# Shaping a nanobody against a Rieske domain protein

The target, a Rieske domain-containing protein from Actinomycetes: MLVLSFAVSGAGNCVTVEDMPYVYARSRLGSFVLPARCPHRGGPLHLATVEPDRARLVCPWHERASSVRRALSSGVPVVRNGNRATAVFPHEAGTPHHLTHRPLSADLAGKTLEDRS

The starting nanobody: QLQLVESGGGLVQAGGSMRLSCAASGTLSILGMGWHRQAPGKQRELVARIEGDFTDADDSVKGRFTISRDNTKNTVYLQMNSLKVEDTAVYYCAALVSKSSGYYSTPTLYWGQGTQVTVSS

The two are predicted to dock like this:
């Protein structure tokens, strides 16, 4: 298993493992590791808006929503401590990975957590 | 500000080919560019997009339309081959800009004025 620690926000918040970028999202649907590319058409999922009543993510290129359940079906266990997330990826130790910066949409950066519904 | 200028539309017979161009001007960083189309009585739909090295195309145009980018310019092209009457639409260039507001990103699509493509049988 590949255990990685990365930032929740700011520099180093996007970890790419075997060409798949991942971020830690904080949303009204919960907090989780989110692939930053839609598995269907590769859209920038880290920029999505959240449809809270339907548990769906809407990519800025499409008006069609993607199911959060499908986007997270592989499940990456994660714990957060402050601005750090530690996640367990289903890869061999030593699998190539690197860190970059991908600012998230307001709905995924925890900005909308103040709006309970 | 960002301005998008499309060119290359017009009338073409079914089975023919056409190439659309879209040049972006302005100082904003563009994450990706693409083409939507709107046929009479239908909603605007994404046709194809390019973002870095990644390309995507609607299933109805795969194998017939190719999107490409001039890496030295903010210009994208849509090569449309084997055109069909159902490809008749106004084609709109779009550019995705995502500006950080310090705490999070705000994605915005910018649109061109559109160019008519008419495919006659």
């Amino acid at each position: 298993m590949l255990v990685l620690s990365f930032a929740v926000s700011g520099a180093g918040n996007c970890v790419t493992v075997e060409d798949m970028p991942y971020v830690y999202a904080r949303s009204r649907l919960g907090s989780f590791v989110l692939p930053a590319r839609c598995p269907h058409r590769g859209g920038p999922l880290h920029l999505a808006t959240v449809e809270p009543d339907r548990a769906r993510l809407v990519c800025p290129w499409h008006e069609r929503a993607s199911s959060v359940r499908r986007a997270l079906s592989s499940g990456v266990p994660v714990v957060r401590n402050g601005n750090r997330a530690t996640a367990v990826f289903p890869h061999e130790a030593g699998t190539p990975h690197h860190l970059t910066h991908r600012p998230l949409s307001a709905d995924l950066a925890g900005k909308t957590l103040e709006d309970r519904s | 500000q960002l301005q998008l200028v499309e060119s290359g539309g017009g009338l073409v017979q079914a089975g023919g080919s056409m190439r659309l161009s879209c040049a972006a001007s302005g100082t904003l960083s563009i994450l990706g560019m693409g083409w939507h189309r709107q046929a009479p009585g239908k909603q605007r739909e994404l046709v194809a997009r390019i973002e870095g090295d990644f390309t995507d195309a609607d299933d109805s145009v795969k194998g017939r339309f190719t999107i490409s980018r001039d890496n030295t310019k903010n210009t994208v092209y849509l090569q449309m081959n084997s055109l069909k009457v159902e490809d008749t639409a106004v084609y709109y260039c779009a550019a995705l800009v995502s500006k950080s507001s310090g705490y999070y990103s705000t994605p915005t699509l910018y649109w061109g004025q559109g160019t008519q493509v008419t495919v006659s049988s």

The site is mostly loops. Nanobody residues His36, Leu46, Arg49, Leu96 and Leu109 surround target Trp61. Target Arg41 forms a salt bridge with Asp56 and a backbone hydrogen bond with Arg49, while CDR3 reaches target Pro103, Leu104, Ala106 and Lys111.

Numbering is sequential along each chain, and residues belong to the nanobody unless marked as the target's. Every structure and outcome here is computed, and none comes from an experiment. Each design builds on the best design so far, and only improvements carry forward.

## 1. p.Met33Val and p.Asp56Ser

Is this variant a predicted improvement over the starting nanobody? No, it is on par. Ser56 gives up the salt bridge to target Arg41, while position 33 still only grazes target Trp61. The bridge seems dispensable in this pairing.

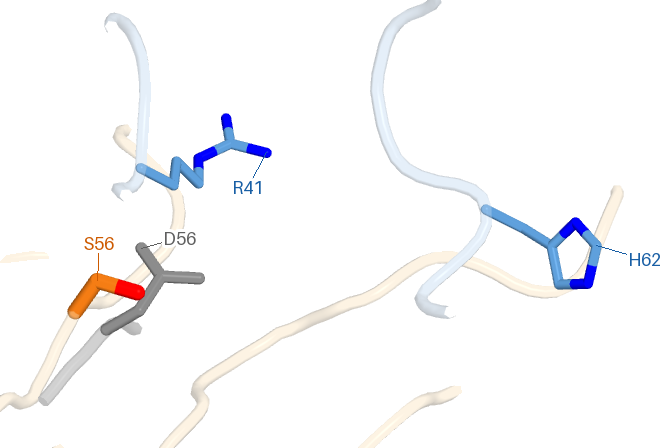
p.Asp56Ser beside target Arg41 and His62, with the old side chain gray, the new one orange and target residues blue. In every panel, a dashed line is a polar contact in that particular model; the description keeps to bonds found in a majority of the models.

## 2. p.Phe54Tyr and p.Ser101Tyr

Would this variant lose grip on the target? No, its predicted grip tightens, and both mutations carry forward. Phe54 rested against target Gly42, whereas Tyr54, with its added hydroxyl, hydrogen-bonds to the target Arg41 backbone. Position 101 makes no lasting contact either way, though neither mutation is tested alone.

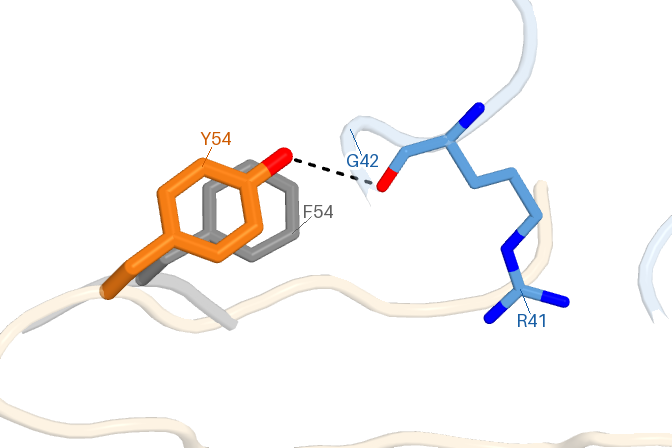
p.Phe54Tyr beside target Arg41 and Gly42.

## 3. p.Asp58Phe and p.Leu109Tyr

Do these mutations reduce binding? Yes, predicted binding falls sharply. Asp58 had a salt bridge to target Arg41, and Leu109 lay against target Trp61 and His62. The variant cannot be placed reliably on the target, so no new contacts explain the loss.

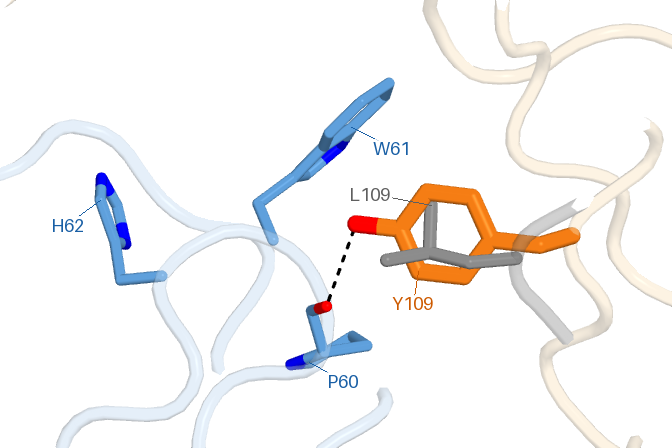
p.Leu109Tyr with target Pro60, Trp61 and His62.

## 4. p.Asp58Trp and p.Tyr103Phe

Does this pair improve on the best design so far? No, it is a large predicted step backward. Trp58 leans on target Arg41 without the salt bridge, and position 103 loses its faint contacts. Val47's backbone hydrogen bond to target Arg41 and Arg49's salt bridge to target Glu63 also go. A bulky ring at 58 may disturb its neighbors.

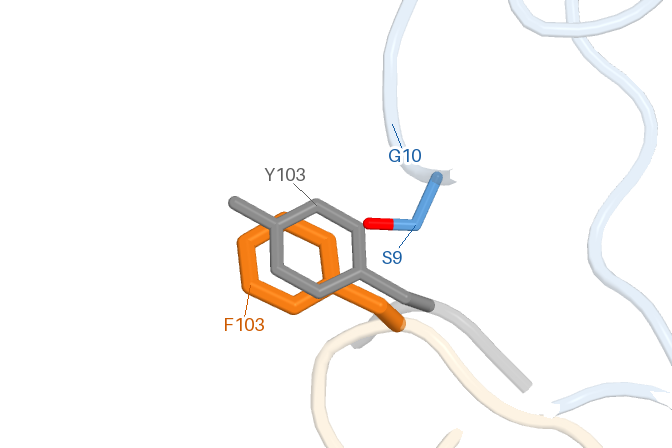
p.Tyr103Phe with target Ser9 and Gly10.

## 5. p.Asp56Gln and p.Ser105Leu

Would the nanobody lose grip with these changes? Yes, its modelled grip loosens. Leu105 adds contacts with target Leu47, Pro103 and Ala106, but Gln56 cannot form the salt bridge to target Arg41, and Leu46 and Val47 lose contacts there too. Since design 1 tolerates losing that bridge, the wider disruption may matter more.

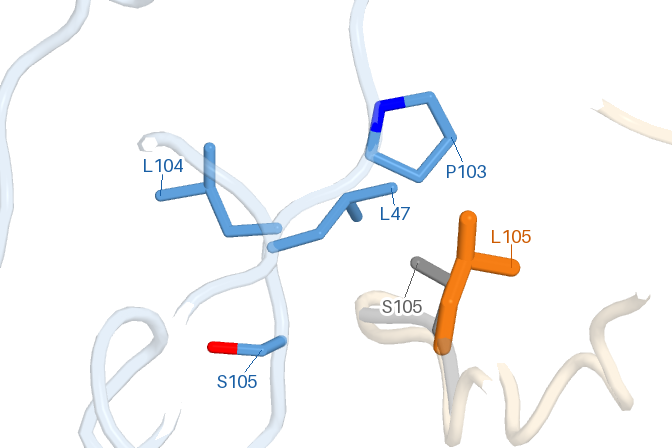
p.Ser105Leu with target Leu47, Pro103 and Leu104.

## 6. p.Ser98Thr and p.Ser105Val

Do these mutations weaken binding? No, predicted binding increases, and both are kept. Thr98 settles against target Leu47, which serine only brushed. Val105 meets target Pro103 and retains the backbone hydrogen bond to target Leu104. Tyr103 also engages target Ala109 and Glu114, though Arg49 loses its bridge to target Glu63. The branched side chains plausibly suit these nonpolar surfaces better than serine.

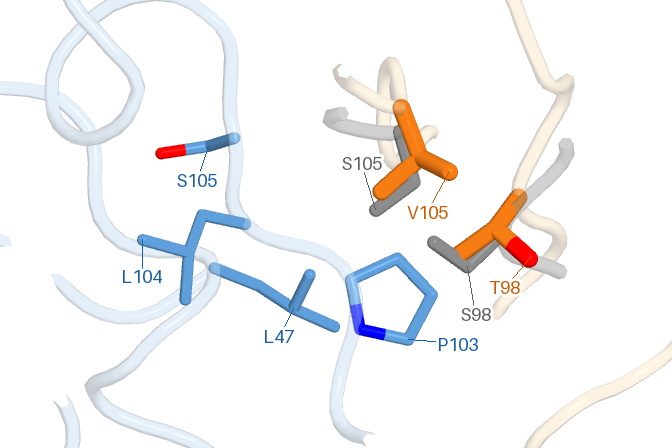
p.Ser105Val and p.Ser98Thr with target Leu47, Pro103 and Leu104.

## 7. p.Tyr54Leu and p.Tyr104Phe

Is this variant better than the best design so far? No, it is predicted to be level and is not kept. Position 54 now touches the target only lightly, as either residue. Phe104 preserves the contacts with target Ala106 and Lys111, suggesting that the hydroxyl at 104 contributes little.

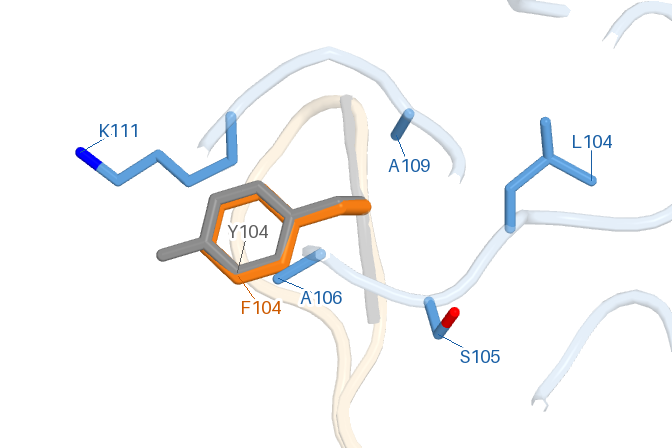
p.Tyr104Phe with target Ala106, Ala109 and Lys111.

## 8. p.Gly32Asp and p.Leu109Asp

Would this pair cost the nanobody grip? Yes, its predicted hold becomes far looser. Asp109 scarcely reaches target Trp61, where leucine sat snugly, and Asp32 only skims target Pro44 and Trp61. The nanobody shifts, and Val47, Arg49 and Asp56 lose contacts with target Arg41. Carboxylates are costly to bury and probably suit this nonpolar patch poorly.

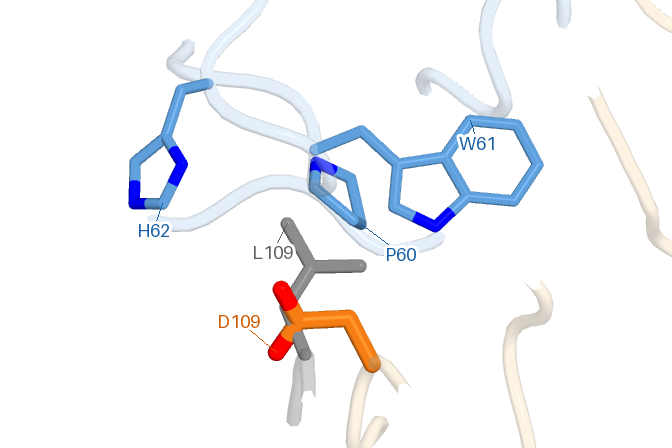
p.Leu109Asp with target Pro60, Trp61 and His62.

## 9. p.Leu31Lys and p.Arg49Asn

Does this combination reduce binding? Yes, computed binding drops. Asn49 stays against target Trp61 but lacks arginine's hydrogen bonds to the backbone of target Arg41 and Gly42, probably because it is too short. Leu46 and Val47 also release target Arg41, and Lys31 loses a light contact with target Leu47.

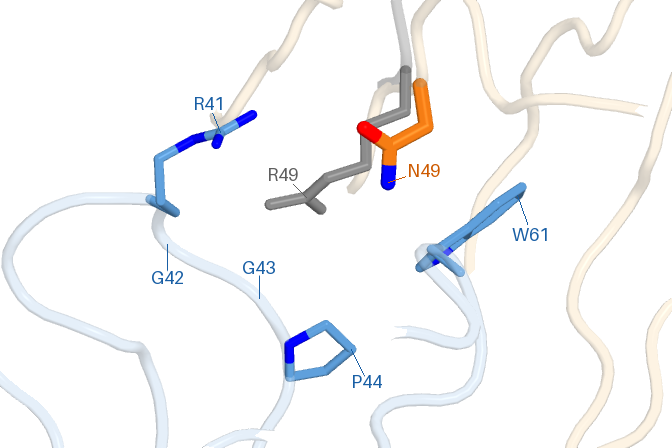
p.Arg49Asn with target Arg41, Gly42 and Trp61.

## 10. p.Ala94Trp and p.Tyr104Trp

Are these tryptophans an improvement? No, they are a major predicted setback. Trp94 presses against target Trp61, and Trp104 keeps tyrosine's partners, but the pose changes. Contacts appear with target Arg37 and Arg102, while Leu46 and Val47 lose their backbone hydrogen bonds to target Arg41. The added bulk may push the nanobody out of place.

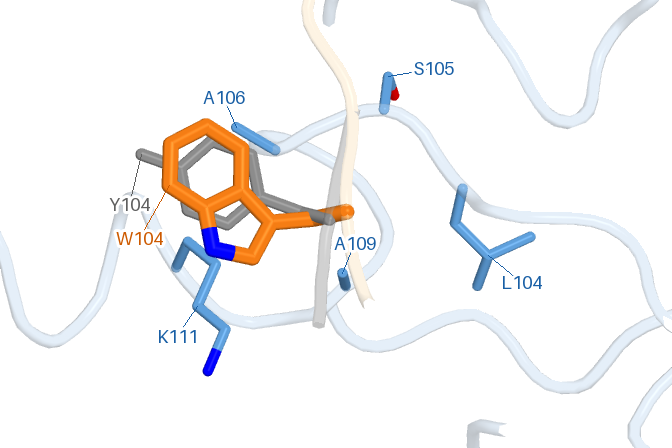
p.Tyr104Trp with target Ala106, Ala109 and Lys111.

## 11. p.Gly32Phe and p.Tyr54Ser

If this variant were made, would it lose grip? Yes, its grip is expected to loosen. Phe32 covers target Pro44 and Trp61, while Ser54 has no stable partner. Leu46, Val47 and Asp56 lose contacts with target Arg41, which seems to outweigh the extra nonpolar contact.

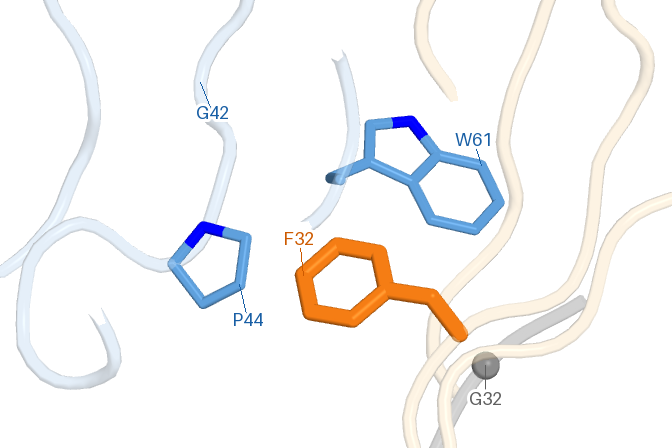
p.Gly32Phe with target Gly42, Pro44 and Trp61.

## 12. p.Leu31Tyr and p.Asp58Leu

Do these mutations reduce binding? No, they increase predicted binding, and both carry forward. Leu31 only brushed target Leu47, whereas Tyr31 lies against both it and target Pro44. Leu58 trades the salt bridge to target Arg41 for packing against that residue. The larger ring at 31 may fill spare room, and a charge at 58 appears unnecessary.

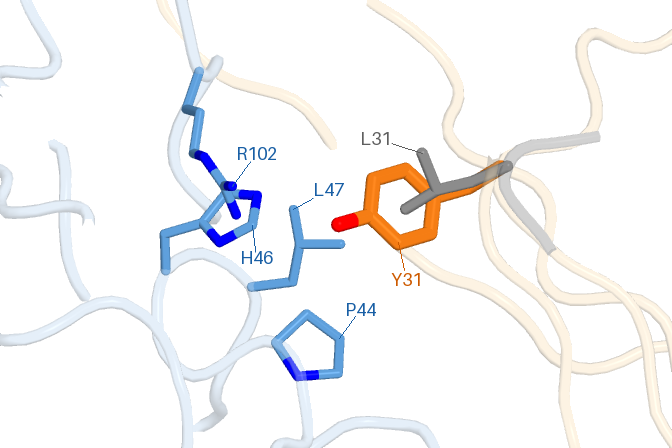
p.Leu31Tyr with target Pro44, His46 and Leu47.

## 13. p.Leu96Asp and p.Tyr104Lys

Does this variant beat the best design so far? No, it is predicted to be far worse. Leu96 had nestled against target Pro60 and Trp61, and Tyr104 against target Ala106 and Lys111. No dependable pose emerges, so explanations are tentative: Asp96 would bury a charge, and Lys104 might repel target Lys111.

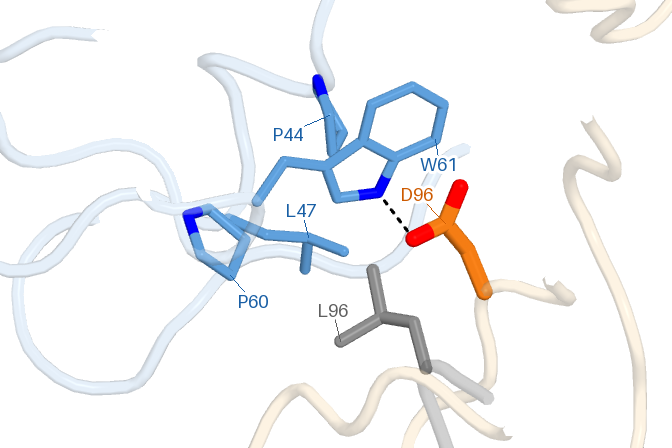
p.Leu96Asp with target Pro44, Leu47, Pro60 and Trp61.

## 14. p.Tyr104Val and p.Pro107Met

Would these changes loosen the nanobody's grip? Yes, the modelled grip weakens greatly. Val104 still meets target Ala106 and Lys111, and Met107 keeps target Leu47 but loses target Pro60. Tyr103 moves from target Ala109 toward target Gly10 and His101, while Tyr54 and Thr98 lose contacts. The rigid proline, the aromatic ring or both may help shape CDR3.

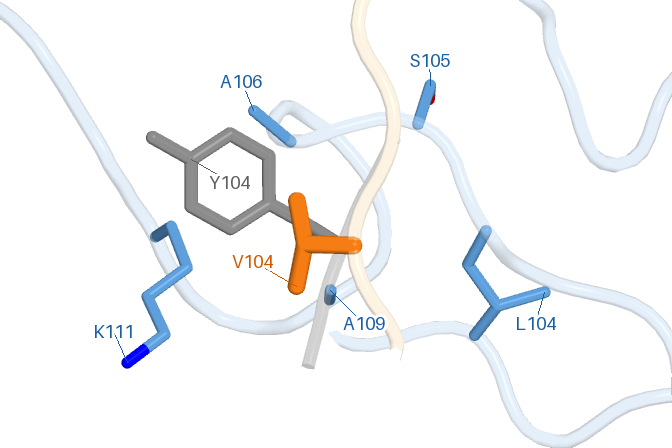
p.Tyr104Val with target Ala106, Ala109 and Lys111.

## 15. p.Arg49Asp and p.Tyr104Phe

Does this pair diminish binding? Yes, the predicted loss is large. Asp49 removes a positive charge close to target Arg41, but forfeits the hydrogen bonds to the backbone of target Arg41 and Gly42. Phe104 keeps its contacts and is tolerated in design 7, so position 49 is the likelier cause.

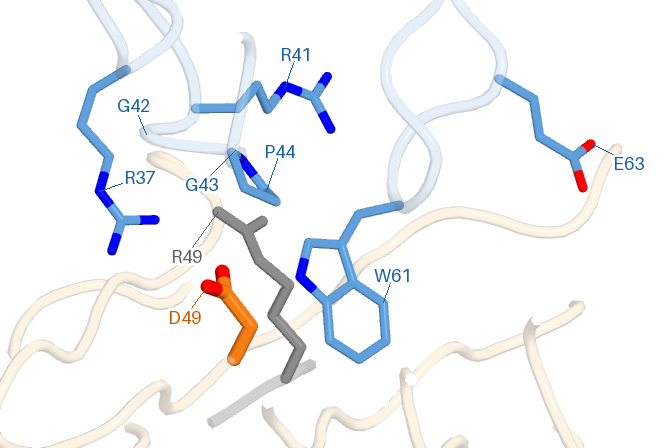
p.Arg49Asp with target Arg41, Gly42 and Trp61.

## 16. p.Tyr103Trp and p.Tyr104Leu

Is this variant an improvement? No, it is a long step backward in predicted binding. Tyr103 contacted target Ala109 and Lys111 and hydrogen-bonded to target Glu114. Trp103 instead sits by target Ser9, Gly10 and His101, while Leu104 loses target Ala106. These new contacts apparently cannot replace those on the helical stretch.

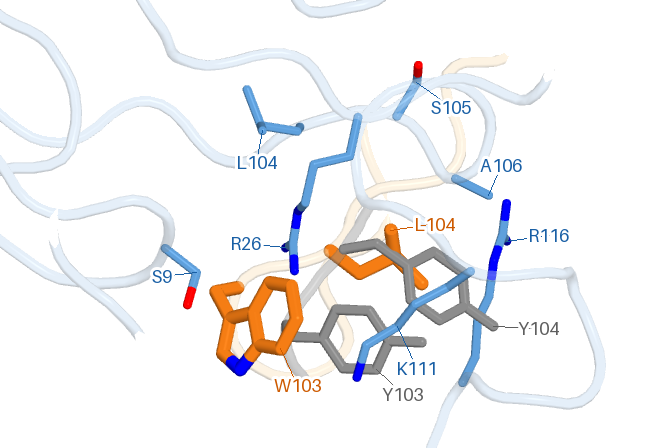
p.Tyr103Trp and p.Tyr104Leu with target Ser9, Ala106 and Lys111.

## 17. p.Ala94Val and p.Val105Phe

Would this variant lose grip? No, its predicted grip stays about the same, and it is not kept. Val94 meets target Trp61 as His36 loses it. Phe105 gains target His101 but drops the backbone hydrogen bond to target Ala106, while Tyr31 adds contacts with target His46 and Pro103. Gains and losses seem to cancel.

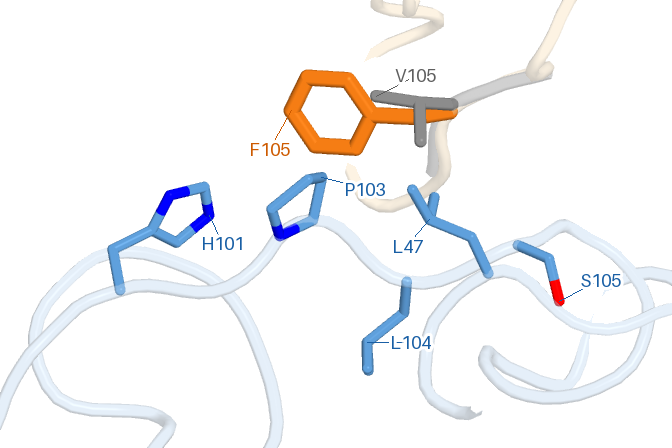
p.Val105Phe with target His101, Pro103 and Leu104.

## The resulting nanobody

Design 12 is the best overall and is predicted to bind far better than the start. It carries p.Leu31Tyr, p.Phe54Tyr, p.Asp58Leu, p.Ser98Thr, p.Ser101Tyr and p.Ser105Val.

Its sequence: QLQLVESGGGLVQAGGSMRLSCAASGTLSIYGMGWHRQAPGKQRELVARIEGDYTDALDSVKGRFTISRDNTKNTVYLQMNSLKVEDTAVYYCAALVTKSYGYYVTPTLYWGQGTQVTVSS

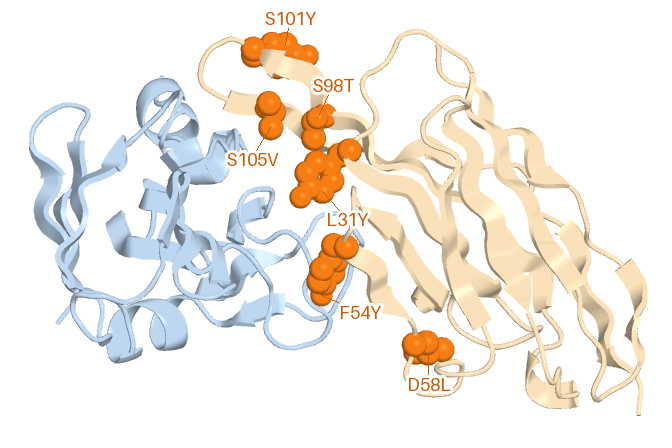
The final complex, with the target pale blue, the nanobody pale orange and side chains that differ from the start as orange spheres.

## What this target wants

Because the mutations come in pairs, preferences at single positions are inferences. The predictions favor arginine at 49, long enough to hydrogen-bond to the backbone of target Arg41 and Gly42, supported by backbone contacts from the neighboring framework. Salt bridges from 56 and 58 appear more negotiable.

Around target Pro44, Leu47, Pro60 and Trp61, they favor uncharged, close-fitting side chains: Tyr31, Leu96, Thr98, Pro107 and Leu109. Along target Pro103 to Glu114, they favor tyrosine at 103, tyrosine or phenylalanine at 104, and valine at 105 with its backbone paired to target Leu104, although phenylalanine is also tolerated there.

The predictions argue against shortening 49, putting charges beside target Trp61, adding aromatic bulk at 32, 58, 94 or 109, and removing the ring at 104. Above all, they disfavor gaining contacts at the expense of the hydrogen bonds around target Arg41.